Engineer: What catches my eye on this target is a proline near the end of a helix, with greasy residues around it and a glutamate right beside it. The protein is the ribonuclease P protein component from Candidatus Paracaedibacteraceae, the partner of the RNA that trims precursor tRNAs.
Target: MLRRLTKRKEFIKVAQDGVYCPAATLIVQLLIPCSIEETTGIGFTASRRVGNAVRRNRAKRRLREIVRLILPELAIPNCDIVIIAKAATVDAPFENLKRDFAYALRKCMKEATK
The binder is an antibody Fv, with a heavy chain (HC) and a light chain (LC).
Starting design: VH: QVQLVQSGAEVKKPGSSVKVSCKASGGNISYLTISWVRQAPGQGLEWMGWILSLLDLKNYAQKFQGRVIITADESSNTAYMELNSLKSEDTAVYYCAKAPGQSEGGGSGSFGGAADIWGQGTMVTVSS VL: DIVLTQTPLSLPVSLGDQASISCRSSQSLLNSNGNINLHWYLQKPGQSPKLLIYKVSNRFSGVPDRFSGSGSGTDFTLKISRVEAEDLGVYFCSQWAYSEYGTFGAGTKLELK

The predicted pose of the binder on its target:
């Protein structure tokens, strides 16, 4: 069962200690091993560059759907993952979001396991 | 629920190659960690290699390094194991299997070689 | 490579008996992250292997509670509290501790006396 990151200190730890991989429509941050939980954690944020609250909420909703489709099947190490919405996240084709998530996650995993 | 269905039995001559397929349903092959395991008649299990193509990760057991090629094709939702330079001792049932994902065991998304769903097996017979 | 030695290779039982199968590793299986990736499978005649126990002691979904796993370091045990006919077959341990690939034990055949 996936855990949701909800506390500011959880997001800070992933940002400070994790790896970071931007893509065209989103950014992935990844921390291995996950902080203090034995389950993979997932968090969503949106930069102010995304726009107002309506646009940020739409972007986060789209990112949550990407994760819901892809992450449950993955047999990866338990880790904390933060997905950061960009302005493009709001309106990009859904297939571009999926492609970019896979790309950014792959790059993060390679960097984190060097 | 993920299911793995393998290609049918094959009879091959020594020196040739075989390519066994493993088609996923109920999931996306690119997101699955697929292992290949073989079992010679009356013998135990022998691990050959694995792939997680979403992350461009794969590895082979040293015994098979240089003879085995494991791939996955997202468009057909199918993984493949190709074994080259076949010998009579390669006669075996070949299984594909997937590792449990993040949803199957909570904190056990990294199972380190465990496999929860197995294909039905493909008999490969190598004889003159 | 890490060698897994299973004992016994053949275990004759009567239905209702307790059964105990040992798996010994040539090296410690304790990973740097504190996990031990030792697993148990059952293969019934003519069937694919089925996962029973993962990471030493965790029963996989649908596995009856008469199966239990234990151990540490190099010594691991699978126990069946009351053997039923459906439990007959070959039991394999497997590991993934220090390499990018795993190994299997040779198997223990659980069979009727």
């Amino acid at each position: 069962m996936l855990r949701r990151l909800t506390k500011r200190k959880e997001f800070i730890k992933v940002a400070q200690d994790g790896v970071y991989c931007p893509a065209a429509t989103l950014i992935v941050q990844l921390l291995i091993p996950c902080s203090i939980e034995e389950t993979t954690g997932i968090g969503f944020t949106a930069s102010r560059r995304v726009g107002n609250a309506v646009r940020r909420n739409r972007a986060k909703r789209r990112l949550r759907e990407i994760v819901r489709l892809i992450l449950p099947e993955l047999a990866i190490p338990n880790c904390d993952i933060v997905i950061i919405a960009k302005a493009a996240t709001v309106d990009a084709p859904f297939e571009n979001l999926k492609r970019d998530f896979a790309y950014a996650l792959r790059k993060c995993m390679k960097e984190a396991t060097k | 629920q993920v299911q793995l269905v393998q290609s049918g039995a094959e009879v091959k001559k020594p020196g040739s190659s075989v390519k066994v397929s493993c088609k996923a349903s109920g999931g996306n092959i690119s997101y699955l960690t697929i292992s290949w395991v073989r079992q010679a008649p009356g013998q135990g299990l022998e691990w050959m290699g694995w792939i997680l193509s979403l992350l461009d990760l794969k590895n082979y057991a040293q015994k098979f390094q240089g003879r085995v090629i494991i791939t996955a094709d997202e468009s057909s939702n199918t993984a493949y194991m190709e074994l080259n330079s076949l010998k009579s001792e390669d006669t075996a049932v070949y299984y594909c299997a997937k590792a449990p994902g993040q949803s199957e065991g909570g904190g056990s998304g990294s199972f380190g070689g465990a496999a929860d769903i197995w294909g039905q097996g493909t008999m490969v017979t190598v004889s003159s | 490579d890490i060698v897994l030695t299973q004992t016994p290779l053949s275990l004759p039982v009567s239905l209702g008996d307790q059964a105990s199968i040992s798996c010994r590793s040539s090296q410690s299986l304790l990973n740097s992250n504190g996990n031990i990736n030792l697993h148990w499978y059952l293969q019934k005649p003519g069937q694919s292997p089925k996962l029973l126990i993962y990471k030493v002691s965790n029963r996989f979904s649908g596995v009856p509670d008469r199966f239990s796993g234990s151990g540490s370091g190099t010594d691991f045990t699978l126990k069946i509290s009351r053997v039923e006919a459906e439990d007959l077959g070959v039991y394999f341990c497997s590991q993934w501790a220090y390499s990018e690939y795993g190994t299997f034990g040779a198997g223990t055949k659980l069979e009727l006396k």

Analyst: Residues are numbered straight along each chain, not by an antibody scheme. Everything I can tell you, structures and outcomes alike, is inferred from computed models; nobody has measured any of it. The starting design is our first baseline, and its predicted placement on the target is too uncertain to trust.

Engineer: Then start in CDR-H3. Give me a call on HC Q102P: keep, cut, or indifferent? I take it the old glutamine has no contact we can rely on.

Analyst: It has none. Cut; binding is predicted to worsen. P102 has no dependable placement either, so the contacts don't explain the drop. The baseline stays as it is.

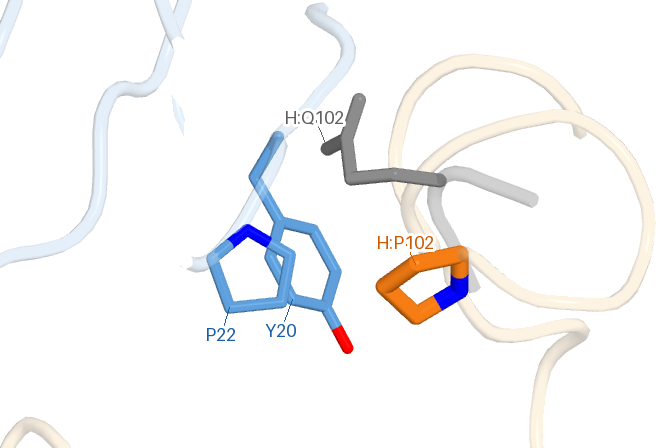
HC Q102P, with the old binder laid onto the new pose: the old side chain is gray, the new one orange, and target residues Y20 and P22 are blue. In every panel, a dashed line is a polar contact in that particular model; only those that persist from model to model count as bonds in the text.

Engineer: Now CDR-H2. Does HC L52D improve binding, or is it a liability? It swaps a greasy side chain for a charged one, again with no trustworthy contacts beforehand.

Analyst: It's a liability, by the prediction. The mutant ranks below the baseline, and D52 has no reliable pose to read. Losing a hydrophobic side chain may matter, but no contact here shows it. The starting design remains the baseline.

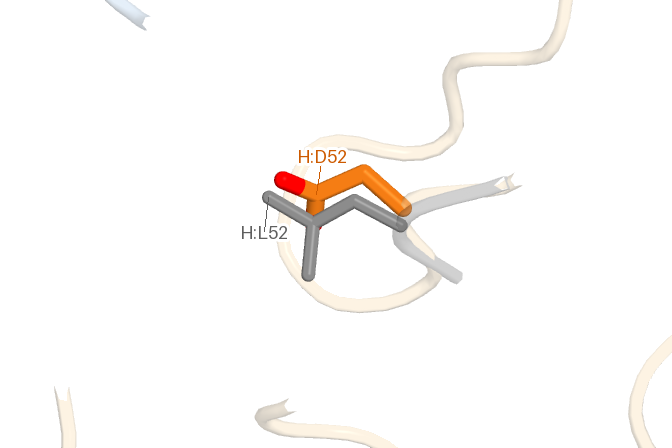
HC L52D, with the old binder laid onto the new pose and no target residue close enough to be drawn.

Engineer: Staying in CDR-H2, is HC L57M likely to strengthen binding? Leucine and methionine are both hydrophobic, and L57 has no readable contact in the baseline.

Analyst: Yes, likely, and by a large predicted margin. Yet M57 itself makes no steady contact with the target, so its own contacts can't account for the gain. What does change is that the interface around it can now be read. L57M is carried forward as the new baseline.

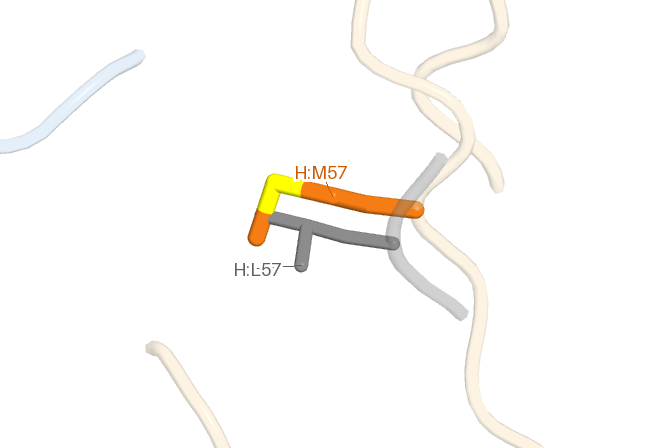
HC L57M, with no target residue close enough to be drawn.

Engineer: So now we can ask what each residue touches. HC L55, in CDR-H2, lies against the target's L105 and R106. Is the interaction with the target likely to be reinforced by L55T?

Analyst: No, likely undermined, and badly: the mutant is predicted to be far worse than the baseline. T55 comes with no dependable pose. Threonine is smaller and more polar than leucine, so it probably offers less greasy surface to L105 and to the carbon chain of R106. L55 stays.

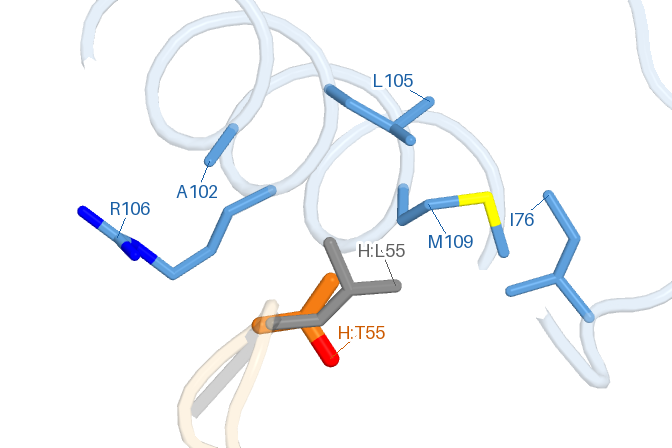
HC L55T, with the variant laid onto the earlier design's pose and target residues I76, A102, L105, R106 and M109 drawn.

Engineer: Over to CDR-H1, where HC Y31 rests on the target's I70 and E73. Give me a call on Y31M: keep, cut, or indifferent?

Analyst: Cut; predicted binding is far worse. M31 is left without a confident placement. Methionine is still hydrophobic, so grease alone doesn't seem to be enough; the likely loss is the broad aromatic ring. The baseline keeps Y31.

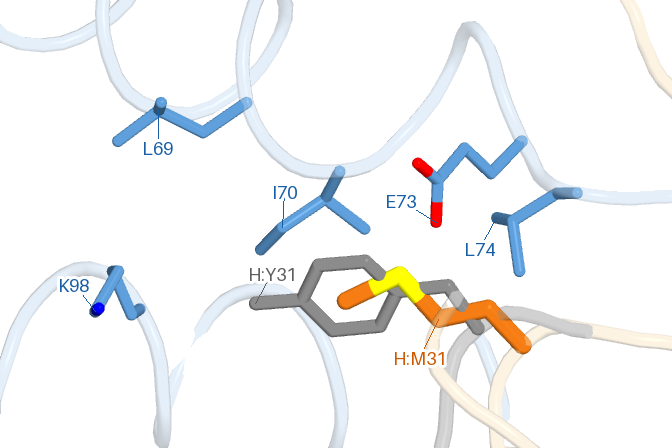
HC Y31M, with target residues L69, I70, E73, L74 and K98 drawn.

Engineer: Back to HC Q102, now that it has a visible role. What does it touch, and does Q102Y improve binding, or is it a liability?

Analyst: Q102 packs against the target's L2, L71 and P72 and hydrogen-bonds to T40. Its side chain also bonds to the backbone of L74 and I76, while its own backbone pairs with that of P72 and L74. As for Q102Y, it's a liability, with a large predicted loss. Y102 has no trustworthy pose. Tyrosine is bulkier and lacks glutamine's amide, so it probably can't replace that set of polar contacts. Q102 stays in the baseline.

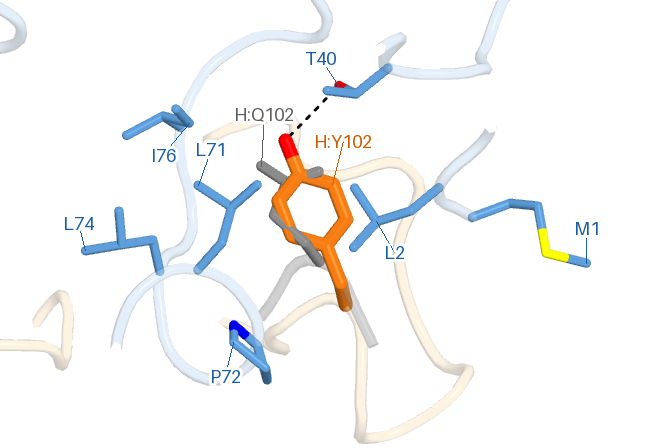
HC Q102Y, with target residues M1, L2, T40, L71, P72, L74 and I76 drawn.

Engineer: HC D56, in CDR-H2, only grazes the target's R106 and K110. Is D56G likely to strengthen binding?

Analyst: No, probably neutral; the mutant is predicted to rank about level with the baseline. G56 still lies near R106, but no longer near K110. The aspartate's contact is so slight that removing its side chain probably gives up little, even with two positive residues close by. The mutation isn't carried forward, so D56 stays.

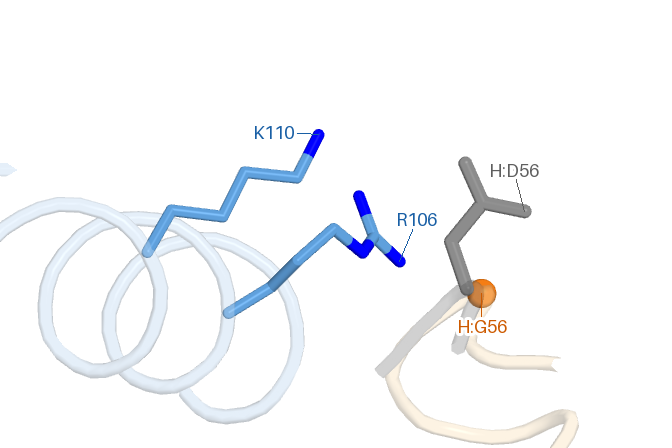
HC D56G, with target residues R106 and K110 drawn.

Engineer: Suppose we trim HC Q102 instead of enlarging it. The baseline glutamine still has its packing, its bond to T40 and its bonds to the L74 and I76 backbone. Is the interaction with the target likely to be reinforced by Q102A?

Analyst: No, likely undermined, again with a large predicted drop. A102 has no confident pose. Alanine has no polar group in its side chain, so it can't make the glutamine's side-chain hydrogen bonds, which is the probable reason. The baseline is unchanged.

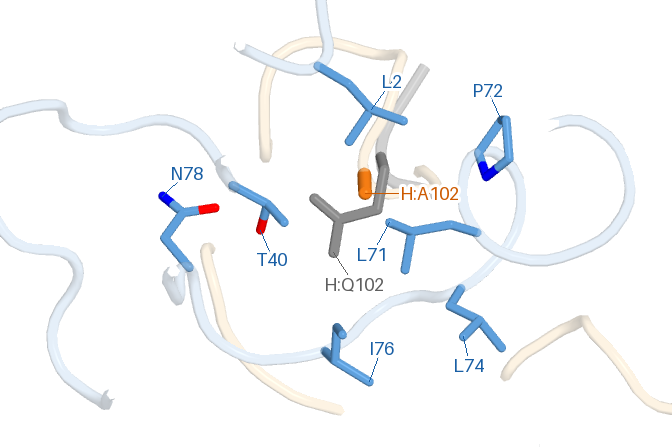
HC Q102A, with target residues L2, T40, L71, P72, L74, I76 and N78 drawn.

Engineer: Its neighbor HC G101 lies close to the target's P72, E73, L74 and A75, though only lightly. Give me a call on G101S: keep, cut, or indifferent?

Analyst: Cut; the model expects much worse binding. S101 has no reliable placement. Serine adds a side chain where glycine has none, and there may be little room for it this close to the target. G101 stays in the baseline.

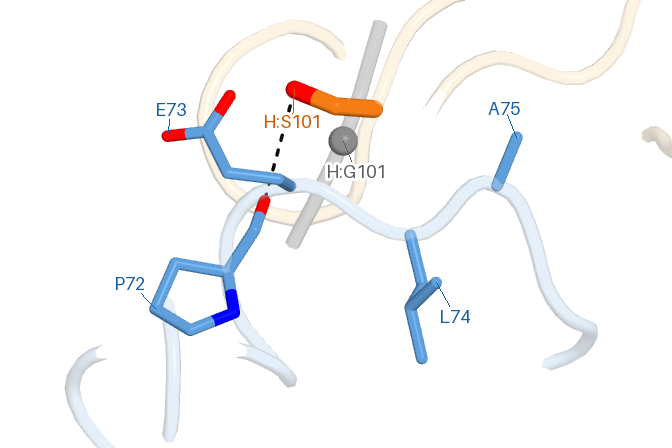
HC G101S, with target residues P72, E73, L74 and A75 drawn.

Engineer: HC L32, in CDR-H1, packs on the target's E73. Does L32E improve binding, or is it a liability?

Analyst: It's a liability, and the predicted loss is large. E32 has no dependable pose. The mutation gives up a greasy side chain and puts a negative charge near the target's own glutamate, so like charges probably repel. The baseline keeps L32.

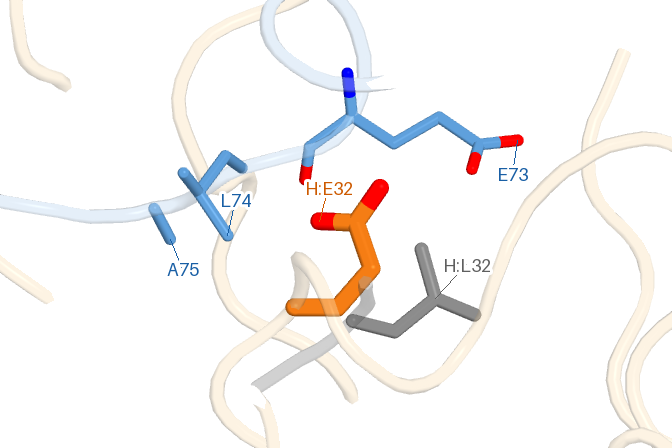
HC L32E, with the variant laid onto the earlier design's pose and target residues E73, L74 and A75 drawn.

Engineer: One more aromatic at HC Q102, where the old residue's contacts are as before: is Q102W likely to strengthen binding?

Analyst: No, it probably weakens it, and severely. W102 has no confident placement. Tryptophan brings plenty of hydrophobic surface but also much more bulk, and it has no amide to stand in for glutamine's. That fits what the models suggest for tyrosine. Q102 stays.

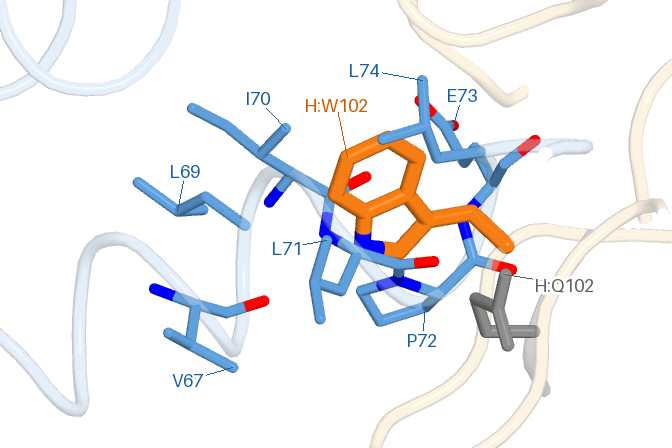
HC Q102W, with the variant laid onto the earlier design's pose and target residues V67, L69, I70, L71, P72, E73 and L74 drawn.

Engineer: At HC L32, maybe charge is the whole problem. Is the interaction with the target likely to be reinforced by L32S, which is polar but neutral? The leucine it replaces packs on E73.

Analyst: No, likely undermined; this mutant too is predicted to be far worse. S32 has no trustworthy pose. As serine carries no charge, repulsion can't be the full story. Losing leucine's size and greasiness is a reason that fits both mutants. The baseline stands.

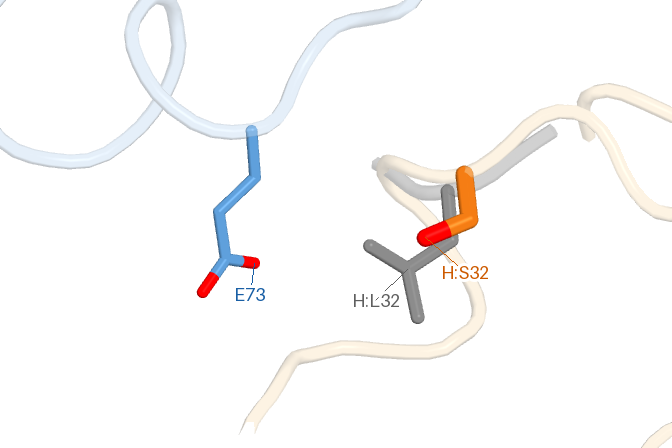
HC L32S, with target residue E73 drawn.

Engineer: Threonine is small and polar. With HC Q102 still packed and hydrogen-bonded as before, give me a call on Q102T: keep, cut, or indifferent?

Analyst: Cut; predicted binding is much worse. T102 has no confident pose. Threonine can form hydrogen bonds, but it is shorter than glutamine and has no amide, so it probably can't cover the same partners. Being polar doesn't look sufficient here. Q102 remains.

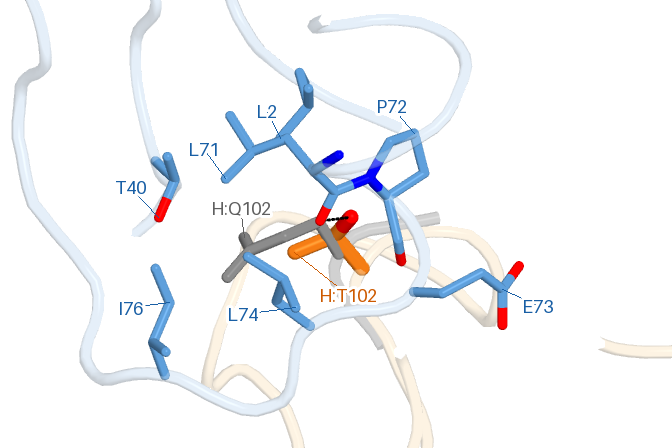
HC Q102T, with target residues L2, T40, L71, P72, L74, I76 and E73 drawn.

Engineer: Further along CDR-H3, HC S108 packs on the target's A75 and I76. It bonds to the I76 backbone through both its side chain and its own backbone. Does S108G improve binding, or is it a liability?

Analyst: It improves binding, according to the prediction, by a clear margin. That's surprising, because contacts disappear: G108 merely skims N78, and nearby HC S110 loses its hydrogen bond to N78. The listed contacts don't explain the gain. Glycine's extra flexibility might help the loop settle, but that's a guess. S108G joins L57M in the new baseline.

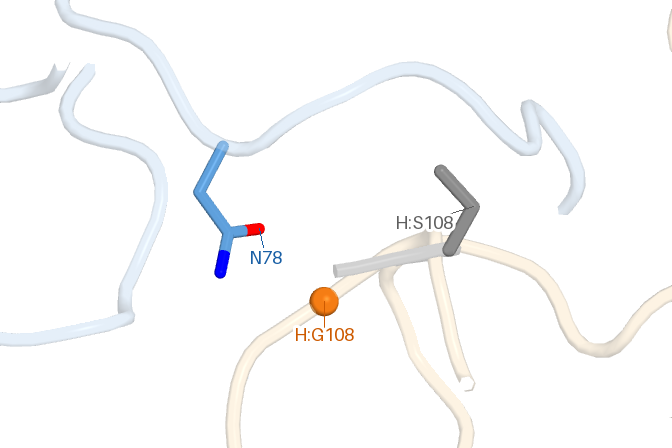
HC S108G, with the old binder laid onto the new pose and target residue N78 drawn.

Engineer: Return to HC D56, which still only grazes R106 and K110. Is D56E likely to strengthen binding?

Analyst: Yes, likely; the mutant is predicted to be better than the baseline. E56 packs on R106 and forms a salt bridge with it. Glutamate keeps the negative charge but is longer than aspartate, which probably lets it reach the arginine. The baseline now carries L57M+S108G+D56E.

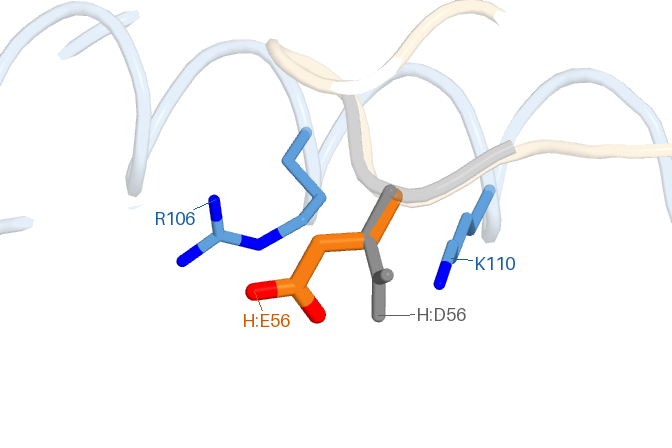
HC D56E, with target residues R106 and K110 drawn.

Engineer: So where does that leave the design?

Analyst: That triple mutant is the best of the set, predicted to be far better than the start, with a confident modelled interface.
Final design: VH: QVQLVQSGAEVKKPGSSVKVSCKASGGNISYLTISWVRQAPGQGLEWMGWILSLLEMKNYAQKFQGRVIITADESSNTAYMELNSLKSEDTAVYYCAKAPGQSEGGGGGSFGGAADIWGQGTMVTVSS VL: DIVLTQTPLSLPVSLGDQASISCRSSQSLLNSNGNINLHWYLQKPGQSPKLLIYKVSNRFSGVPDRFSGSGSGTDFTLKISRVEAEDLGVYFCSQWAYSEYGTFGAGTKLELK

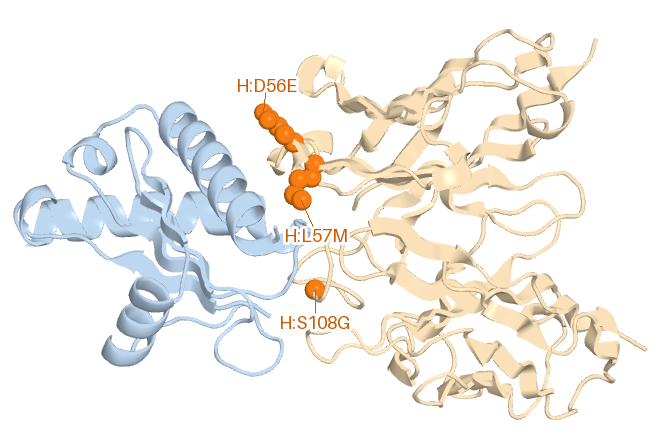
The whole final complex, with the target pale blue, the binder pale orange, and the side chains that differ from the start shown as orange spheres.

Engineer: What does this target want from a binder?

Analyst: The predictions favor greasy side chains in the heavy chain's first two loops. Y31 sits on I70, and its ring seems to matter, since methionine fails there. L32 covers E73, where both a charged and a small polar replacement lose. L55 covers L105 and R106, and threonine is a poor substitute. L52 packs on L74, and L54 on L74 and A102; L52D does worse, though only in the start, where no pose can be trusted.

At position 56, the models favor a negative side chain long enough to reach R106: glutamate gains, while aspartate and glycine rank about level. Acid isn't welcome everywhere, as L32E shows.

In CDR-H3, keep Q102. Proline, tyrosine, alanine, tryptophan and threonine all rank lower, though proline was tried only in the start. Glutamine combines packing on L2, L71 and I76 with hydrogen bonds to T40 and the backbone around P72, L74 and I76. Keep G101 small beside it, and favor glycine at 108.

Engineer: And what remains unsettled?

Analyst: Why L57M and S108G help, since neither gains contacts that explain it. HC F111 on I76, P77, M109 and T113, LC Y98 on P77, and LC N35 bonding to E38 also look useful in the model, but no mutation tests them.